The target was an alpha/beta fold hydrolase from Micromonosporaceae, represented by a sequence that may cover only one domain of the protein.

Target sequence: MGRAGVVGQSLGGHTALLTAARHPELVSRLVLAEAGPQGPDDDTVGMIDRWLGDWPIPFPDRDAAAACLGGGRVGAAWAGGLRHRPGGWYPAFDRDVMVATVAAAVGARWDDFARIRCPILVVRAGDGVLRTDEYARMRRHPTVTAVEIPEAGHDVHLDSPQRWRTVVRDFLSLST

Starting minibinder, 67 residues: LNVNFDEPILVEDSDGNSKYVLFFELGSGFNTIIIFADKDKELARKVKKAIIEVIIDEKAYLIYIVR

Backbone model:
């Protein structure tokens, strides 16, 4: 049976986890970066709602957006997702829909996680949001391999791209 | 990087091996998922469909933001 490698970060990791649990015939290997089955809490939903509500849209250009949205690779990534329209640069998403999507991920999915049979790589940042107790519980799963990137924040793929690439390529058996 | 995420992309790695890669994003940075479907374009599409079904089953409201 043909099965794919799937990589998810943060909310994308939560969705990828559920996909691997519910469609085991499609997923050969799962990478979870700064993500786990506990999901976001209500405080996180509130913080994202306030953060998105404070975006000064439209942005005049992508450089201004990148600086406003964190700078560096993280700011550039967010700015790269903007769409140009009359008046300037706008999010590609509706704020209320995005907040509702994060809210829908609230609540633990440990039963789904326990059902995953494919190999799992968990990548944890040193300065990220994946909590120590959640990470420890994930590591008890029989197929989990865990790697920490101590110099990275929540966006591990942007903060430490060379270390990130090496770890993921080795796990997925990709050529360098 | 303004890649269209509607179709799998055929890419070459540094050794010349071809892979189908599909980026799935909700709202440009939310719910980032990468699918690696080596030599199987239809597998990448099936995985994308399965991701969308999970999003719908969780009553998430992001399905049309993927475009």
């Amino acid at each position: 049976m043909g099965r794919a490698g799937v990589v998810g970060q943060s909310l994308g990791g939560h969705t990828a986890l559920l996909t691997a649990a519910r469609h085991p015939e499609l997923v050969s290997r799962l990478v979870l970066a700064e993500a786990g089955p506990q999901g976001p809490d209500d405080d996180t939903v509130g913080m994202i709602d306030r953060w998105l509500g404070d975006w000064p849209i439209p942005f005049p250009d992508r450089d201004a957006a990148a600086a406003c949205l964190g700078g560096g690779r993280v700011g550039a990534a967010w700015a790269g997702g903007l769409r140009h329209r009359p008046g300037g640069w706008y999010p590609a998403f509706d704020r209320d829909v995005m907040v509702a999507t994060v809210a829908a991920a609230v609540g633990a999915r440990w039963d789904d996680f326990a059902r995953i049979r494919c190999p799992i790589l968990v990548v944890r940042a040193g300065d990220g949001v994946l909590r120590t107790d959640e990470y420890a519980r994930m590591r008890r799963h029989p197929t989990v391999t865990a790697v920490e990137i101590p110099e990275a924040g929540h966006d591990v793929h942007l903060d430490s791209p060379q270390r990130w690439r090496t770890v993921v390529r080795d796990f997925l058996s990709l050529s360098t | 990087l303004n890649v269209n995420f509607d179709e799998p992309i055929l890419v070459e790695d540094s050794d010349g091996n071809s892979k189908y890669v599909l980026f799935f994003e909700l709202g440009s940075g939310f719910n980032t998922i990468i699918i690696f479907a080596d030599k199987d374009k239809e597998l990448a599409r099936k995985v994308k469909k399965a991701i969308i079904e999970v999003i719908i089953d969780e009553k998430a409201y992001l399905i049309y933001i993927v475009r």

The site centred on the target strand running from Gly5 to Gln9. In the starting design, binder residues Thr32, Ile34 and Phe36, in the third strand, paired with it through backbone hydrogen bonds. The binder's helix lay against target Leu18, Thr19 and His23, and its loops reached target residues including Trp78, Met98 and Thr101.

All structures and effects on binding were computed, and none was measured. Each variant was made from and compared with the template, meaning the best design up to that point.

## Variant 1: F24D

The predicted effect of F24D was positive. Phe24, in a binder loop, had made no consistent contact with the target, whereas Asp24 formed a salt bridge with target Arg165. The binder also moved, bringing its Leu1 and Val3 against target Leu172. The gain could have come from the charge pair, the removal of a bulky ring or the repositioning. This variant became the template.

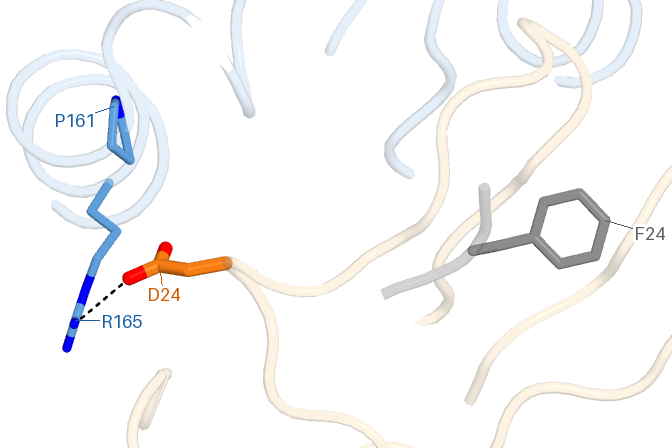
F24D near target Pro161 and Arg165, with the old binder superimposed on the new pose, the old side chain in gray, the new in orange and target residues in blue. Here and below, any dashes link polar atoms that lie close in one sampled model; the discussion ignores those that don't recur across predictions.

## Variant 2: I33F

I33F was predicted to diminish binding. Ile33, in the binder's pairing strand, had rested against Gly12, Thr15 and Ala16 of a target helix. The phenylalanine no longer touched Ala16, and binder Leu62 lost contact with target Phe93, Val97 and Met98. A compact branched side chain probably fitted against these small helix residues better than a rigid ring.

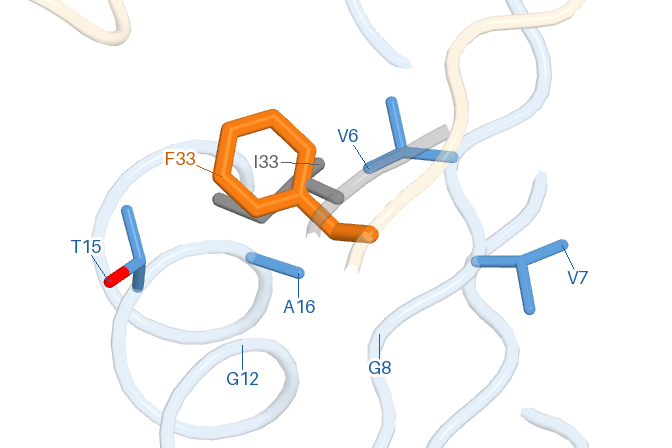
I33F with target Val6 to Gly8, Gly12, Thr15 and Ala16.

## Variant 3: D6I

D6I left predicted binding essentially unchanged. Binder loop residue Asp6 had formed a salt bridge with target Arg165, while isoleucine found no lasting partner. As the binder shifted, its N-terminus left target Leu172, but its Phe30 reached target Trp51 and its Thr32 hydrogen-bonded to target Gln9. These changes may have offset one another, and the template was retained.

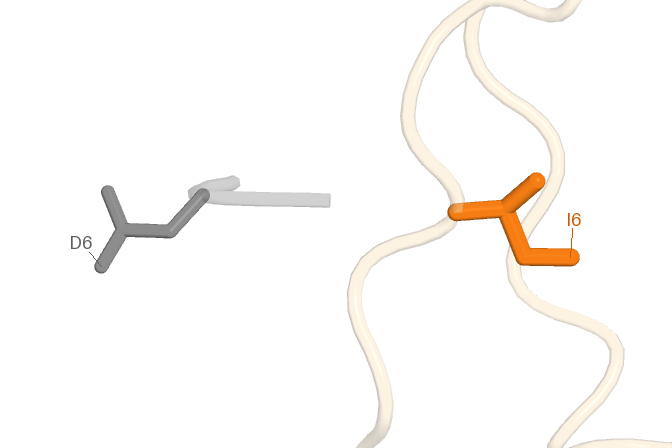
D6I, with the old binder superimposed on the new pose and no target residue close enough to draw.

## Variant 4: V54M

V54M had a strongly negative predicted effect. Val54, in the binder helix, had contacted target Leu18 and Thr19, whereas methionine contacted Thr15 and Leu18. The binder moved and its N-terminus detached from target Leu172, although that loss had been tolerated with D6I. The long, flexible side chain may have seated poorly between the two helices.

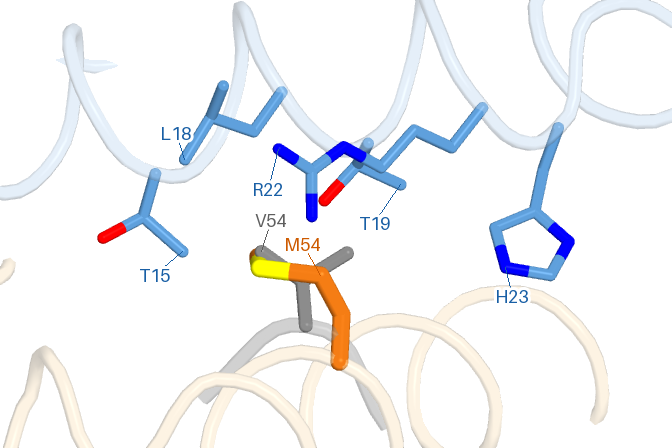
V54M facing target Thr15, Leu18, Thr19, Arg22 and His23.

## Variant 5: F36S

For F36S, the predicted effect was negative. Serine preserved this strand position's backbone hydrogen bond to target Gly5, but lost the ring's contacts with target Val7 and Leu172. The hydrogen bond from binder Leu1 to Leu172 also disappeared. Strand pairing therefore appeared to benefit from a large nonpolar side chain covering the adjacent hydrophobic surface.

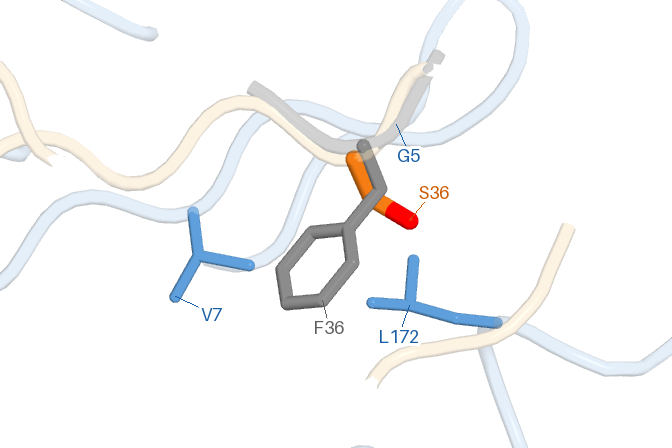
F36S beside target Gly5, Val7 and Leu172.

## Variant 6: V54L

V54L was predicted to boost binding greatly. Leucine touched the same target residues as valine, Leu18 and Thr19, and its extra carbon may have filled the space between the helices more closely. Elsewhere, binder Phe23 gained contact with target Val168, and binder Asp24 with target Arg73 and Pro161, although some N-terminal contacts and a salt bridge to target Arg83 were lost. The benefit may thus have been partly indirect. The template now carried F24D+V54L.

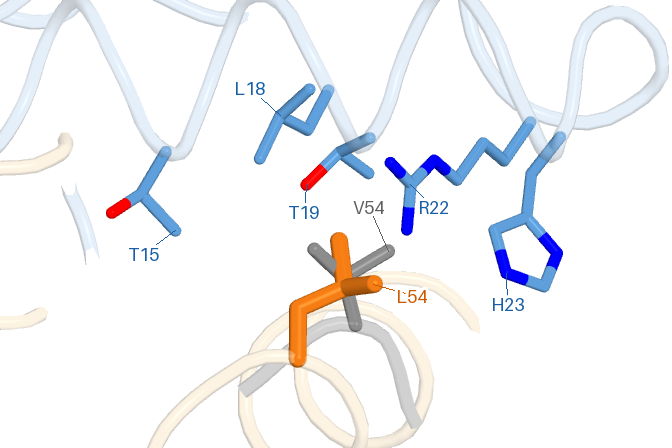
V54L facing target Thr15, Leu18, Thr19, Arg22 and His23.

## Variant 7: K49E

Predicted binding fell sharply with K49E. Neither lysine nor glutamate at this binder helix position engaged the target consistently, so local contacts did not explain the result. The charge reversal was accompanied by a displacement that separated binder Phe5 and Phe23 from target Val168, and binder Asp24 from target Arg73.

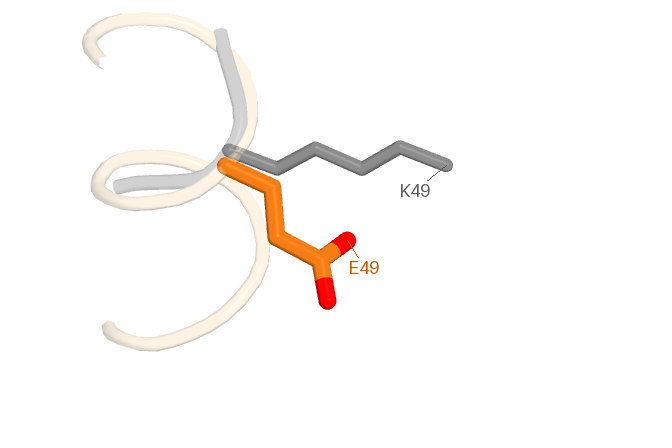
K49E, with no target residue close enough to draw.

## Variant 8: L54Y

The predicted effect of L54Y was strongly negative. Tyrosine kept the contact with target Leu18 but exchanged Thr19 for Arg22, and binder Ile34 stopped packing against target Val7. The aromatic ring was probably too bulky for the space that leucine had occupied.

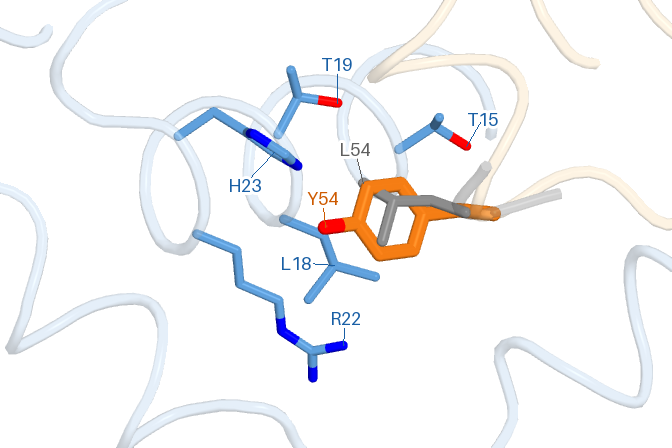
L54Y facing target Thr15, Leu18, Thr19, Arg22 and His23.

## Variant 9: G27R

G27R was predicted to diminish binding substantially. The backbone of binder Gly27 had hydrogen-bonded to target His157, whereas arginine lost this bond and only grazed target Ala77 and Gly80. Glycine permits backbone angles that other residues disfavor, and the loop may have needed that freedom, or simply the absence of a side chain.

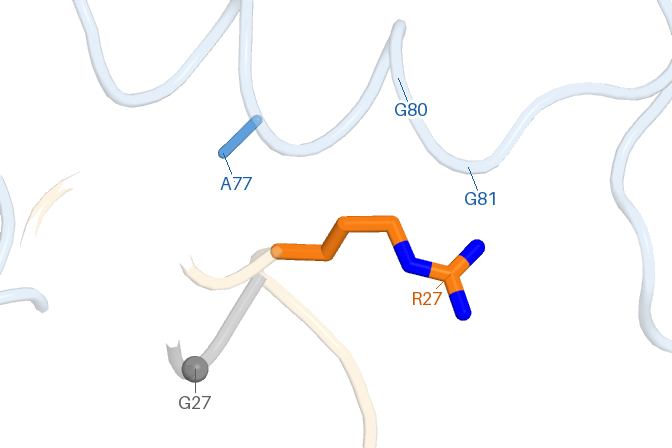
G27R near target Ala77, Gly80 and Gly81, with the old binder superimposed on the new pose.

## Variant 10: I34T

I34T produced a large predicted loss. The binder strand kept its backbone hydrogen bond to target Val7, but threonine lacked isoleucine's packing against that residue. The binder also moved, and its Leu1 and Phe5 lost contacts with the target's C-terminal helix. Since both side chains are beta-branched and suit a strand, reduced nonpolar surface was the likelier cause.

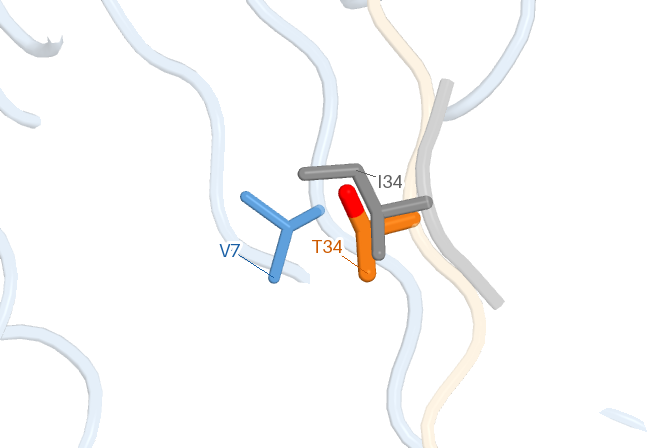
I34T beside target Val7.

## Variant 11: D24S

The predicted effect of D24S was neutral. Serine stayed against target Pro161 but gave up the aspartate's salt bridges to target Arg73 and Arg165. Those bridges therefore seemed dispensable, suggesting that F24D had helped mainly by replacing a bulky hydrophobic residue with a small polar one. The template kept Asp24.

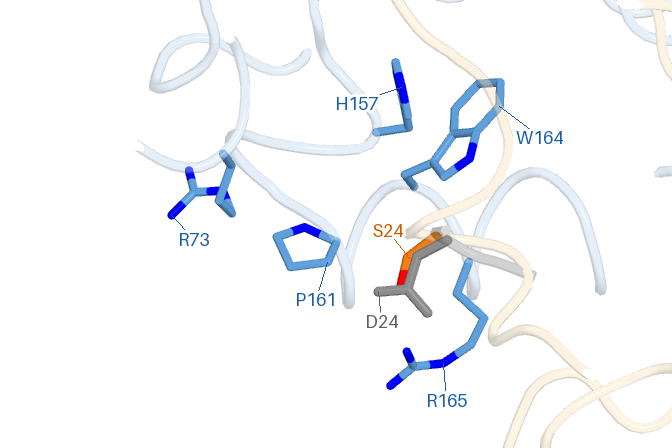
D24S among target Arg73, His157, Pro161, Trp164 and Arg165.

## Variant 12: K59E

K59E was predicted to diminish binding severely. Binder loop residue Lys59 had only brushed target Ala92 and Phe93, and glutamate made no persistent contact, so direct interactions offered little explanation. The binder settled differently, with its Leu1 losing target Leu172 and its Phe5 losing target Arg165 and Val168.

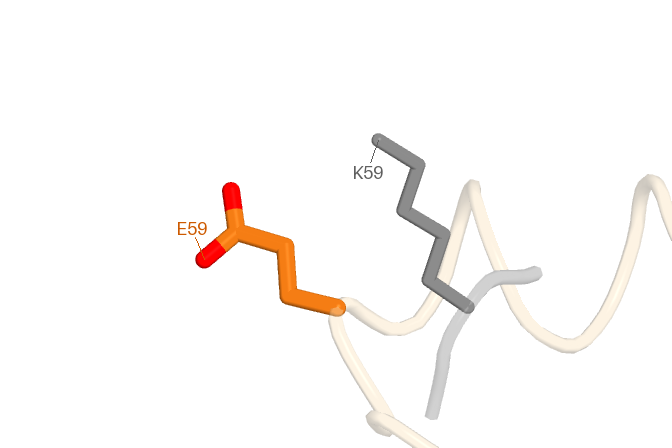
K59E, with the old binder overlaid on the new pose and no target residue near enough to show.

## Variant 13: I35D

With I35D, the predicted effect was strongly negative. Ile35 had made only marginal contact with target Ala4 and Gly5, yet the variant could not be placed reliably on the target, leaving its contacts unknown. Aspartate is charged and forms strands poorly, so it may have disrupted the pairing strand or the binder's own fold.

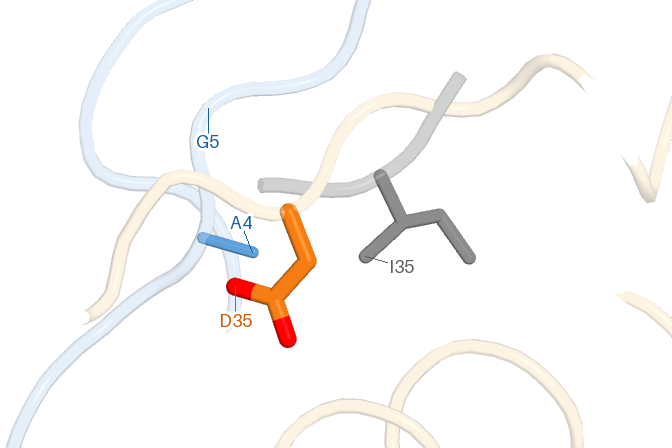
I35D near target Ala4 and Gly5.

## Variant 14: I56L

I56L greatly diminished predicted binding. Binder loop residue Ile56 had rested on target Ala100, a contact that leucine did not maintain. The binder moved, gaining interactions with target Arg22 while losing some at the target's C-terminal helix. As the two residues are isomers, side-chain shape presumably mattered here.

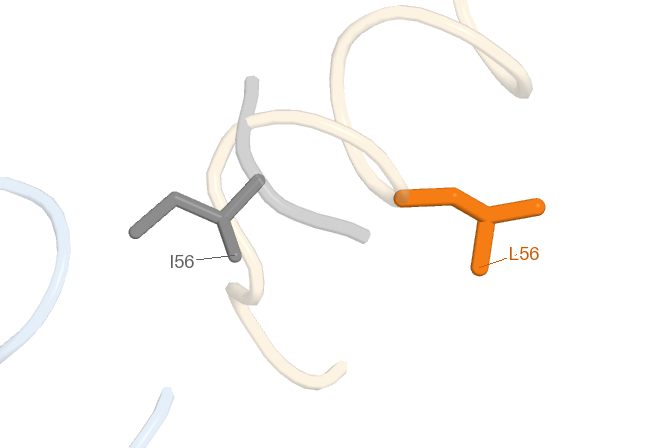
I56L, with the old binder superimposed on the new pose and no target residue within drawing range.

## Variant 15: F23Y

A large negative effect was predicted for F23Y. Binder loop residue Phe23 had nestled against target Trp164, Arg165 and Val168. Tyrosine held none of these contacts, and binder Leu1 and Phe5 lost contacts with the same helix as the binder shifted. The added hydroxyl may have been costly to bury against this largely nonpolar patch.

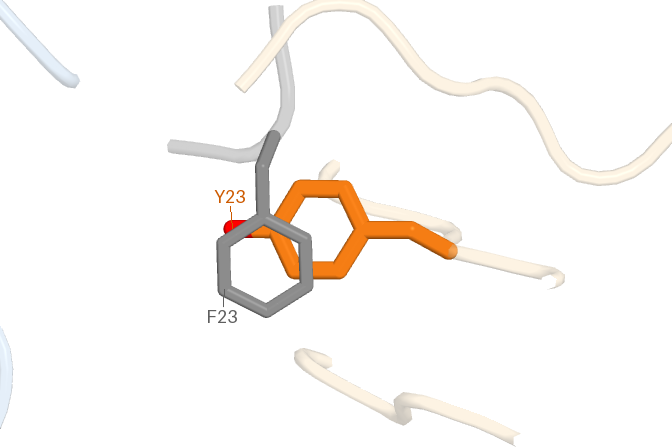
F23Y, with the old binder overlaid on the new pose and no target residue close enough to draw.

## Variant 16: Y61N

Y61N was predicted to weaken binding sharply. From a binder loop, Tyr61 had spanned target Gly12, Thr15 and Thr101 and hydrogen-bonded to Thr15. Asparagine retained none of these interactions, and the binder changed position. Although able to form hydrogen bonds, it probably lacked the reach and ring surface to bridge the two target helices.

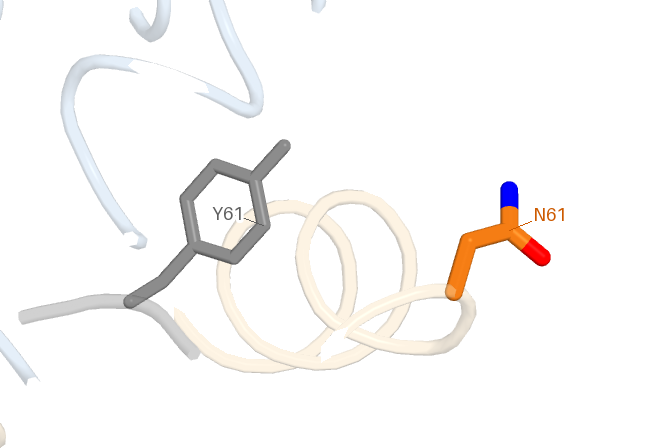
Y61N, with the old binder superimposed on the new pose and no target residue near enough to show.

## Variant 17: L54E

L54E made no appreciable difference to predicted binding. Glutamate kept the contact with target Leu18, lost Thr19 and formed a salt bridge with target Arg22. The charge pair plausibly compensated for reduced packing. Given the results for methionine and tyrosine, fit seemed to matter more here than hydrophobicity alone. The template kept Leu54.

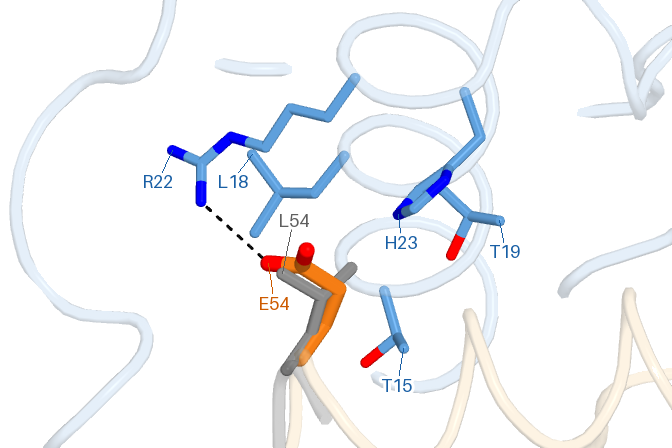
L54E facing target Thr15, Leu18, Thr19, Arg22 and His23.

## The resulting design and the target's preferences

The best design was F24D+V54L, which had a confidently modelled interface and was predicted to bind far better than the starting minibinder.

Final sequence: LNVNFDEPILVEDSDGNSKYVLFDELGSGFNTIIIFADKDKELARKVKKAIIELIIDEKAYLIYIVR

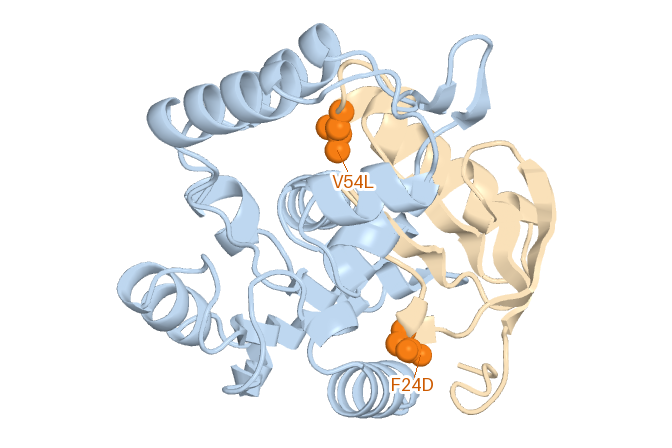
The final complex, with the target in pale blue, the binder in pale orange and the side chains changed by F24D+V54L as orange spheres.

The predictions favored a binder strand paired with target Gly5 to Gln9 and lined with nonpolar side chains: isoleucine at binder positions 33 to 35 and phenylalanine at 36. Around this strand, they favored binder Phe23 against the target's C-terminal helix, Gly27 beside target His157, Ile56 on target Ala100 and Tyr61 between target Thr15 and Thr101. Binder position 24 was best served by a small polar residue, with no evident need for charge. Position 54 suited a medium-sized side chain that touched target Leu18 and either packed against Thr19, as leucine did, or paired with Arg22, as glutamate did.

The predictions disfavored polar replacements in the pairing strand, added bulk at binder positions 27 and 33, and methionine or tyrosine at 54. They also argued against shortening Tyr61 to asparagine and against the seemingly conservative F23Y and I56L. Finally, they favored keeping binder Lys49 and Lys59 over glutamate, even though neither lysine made substantial contact with the target.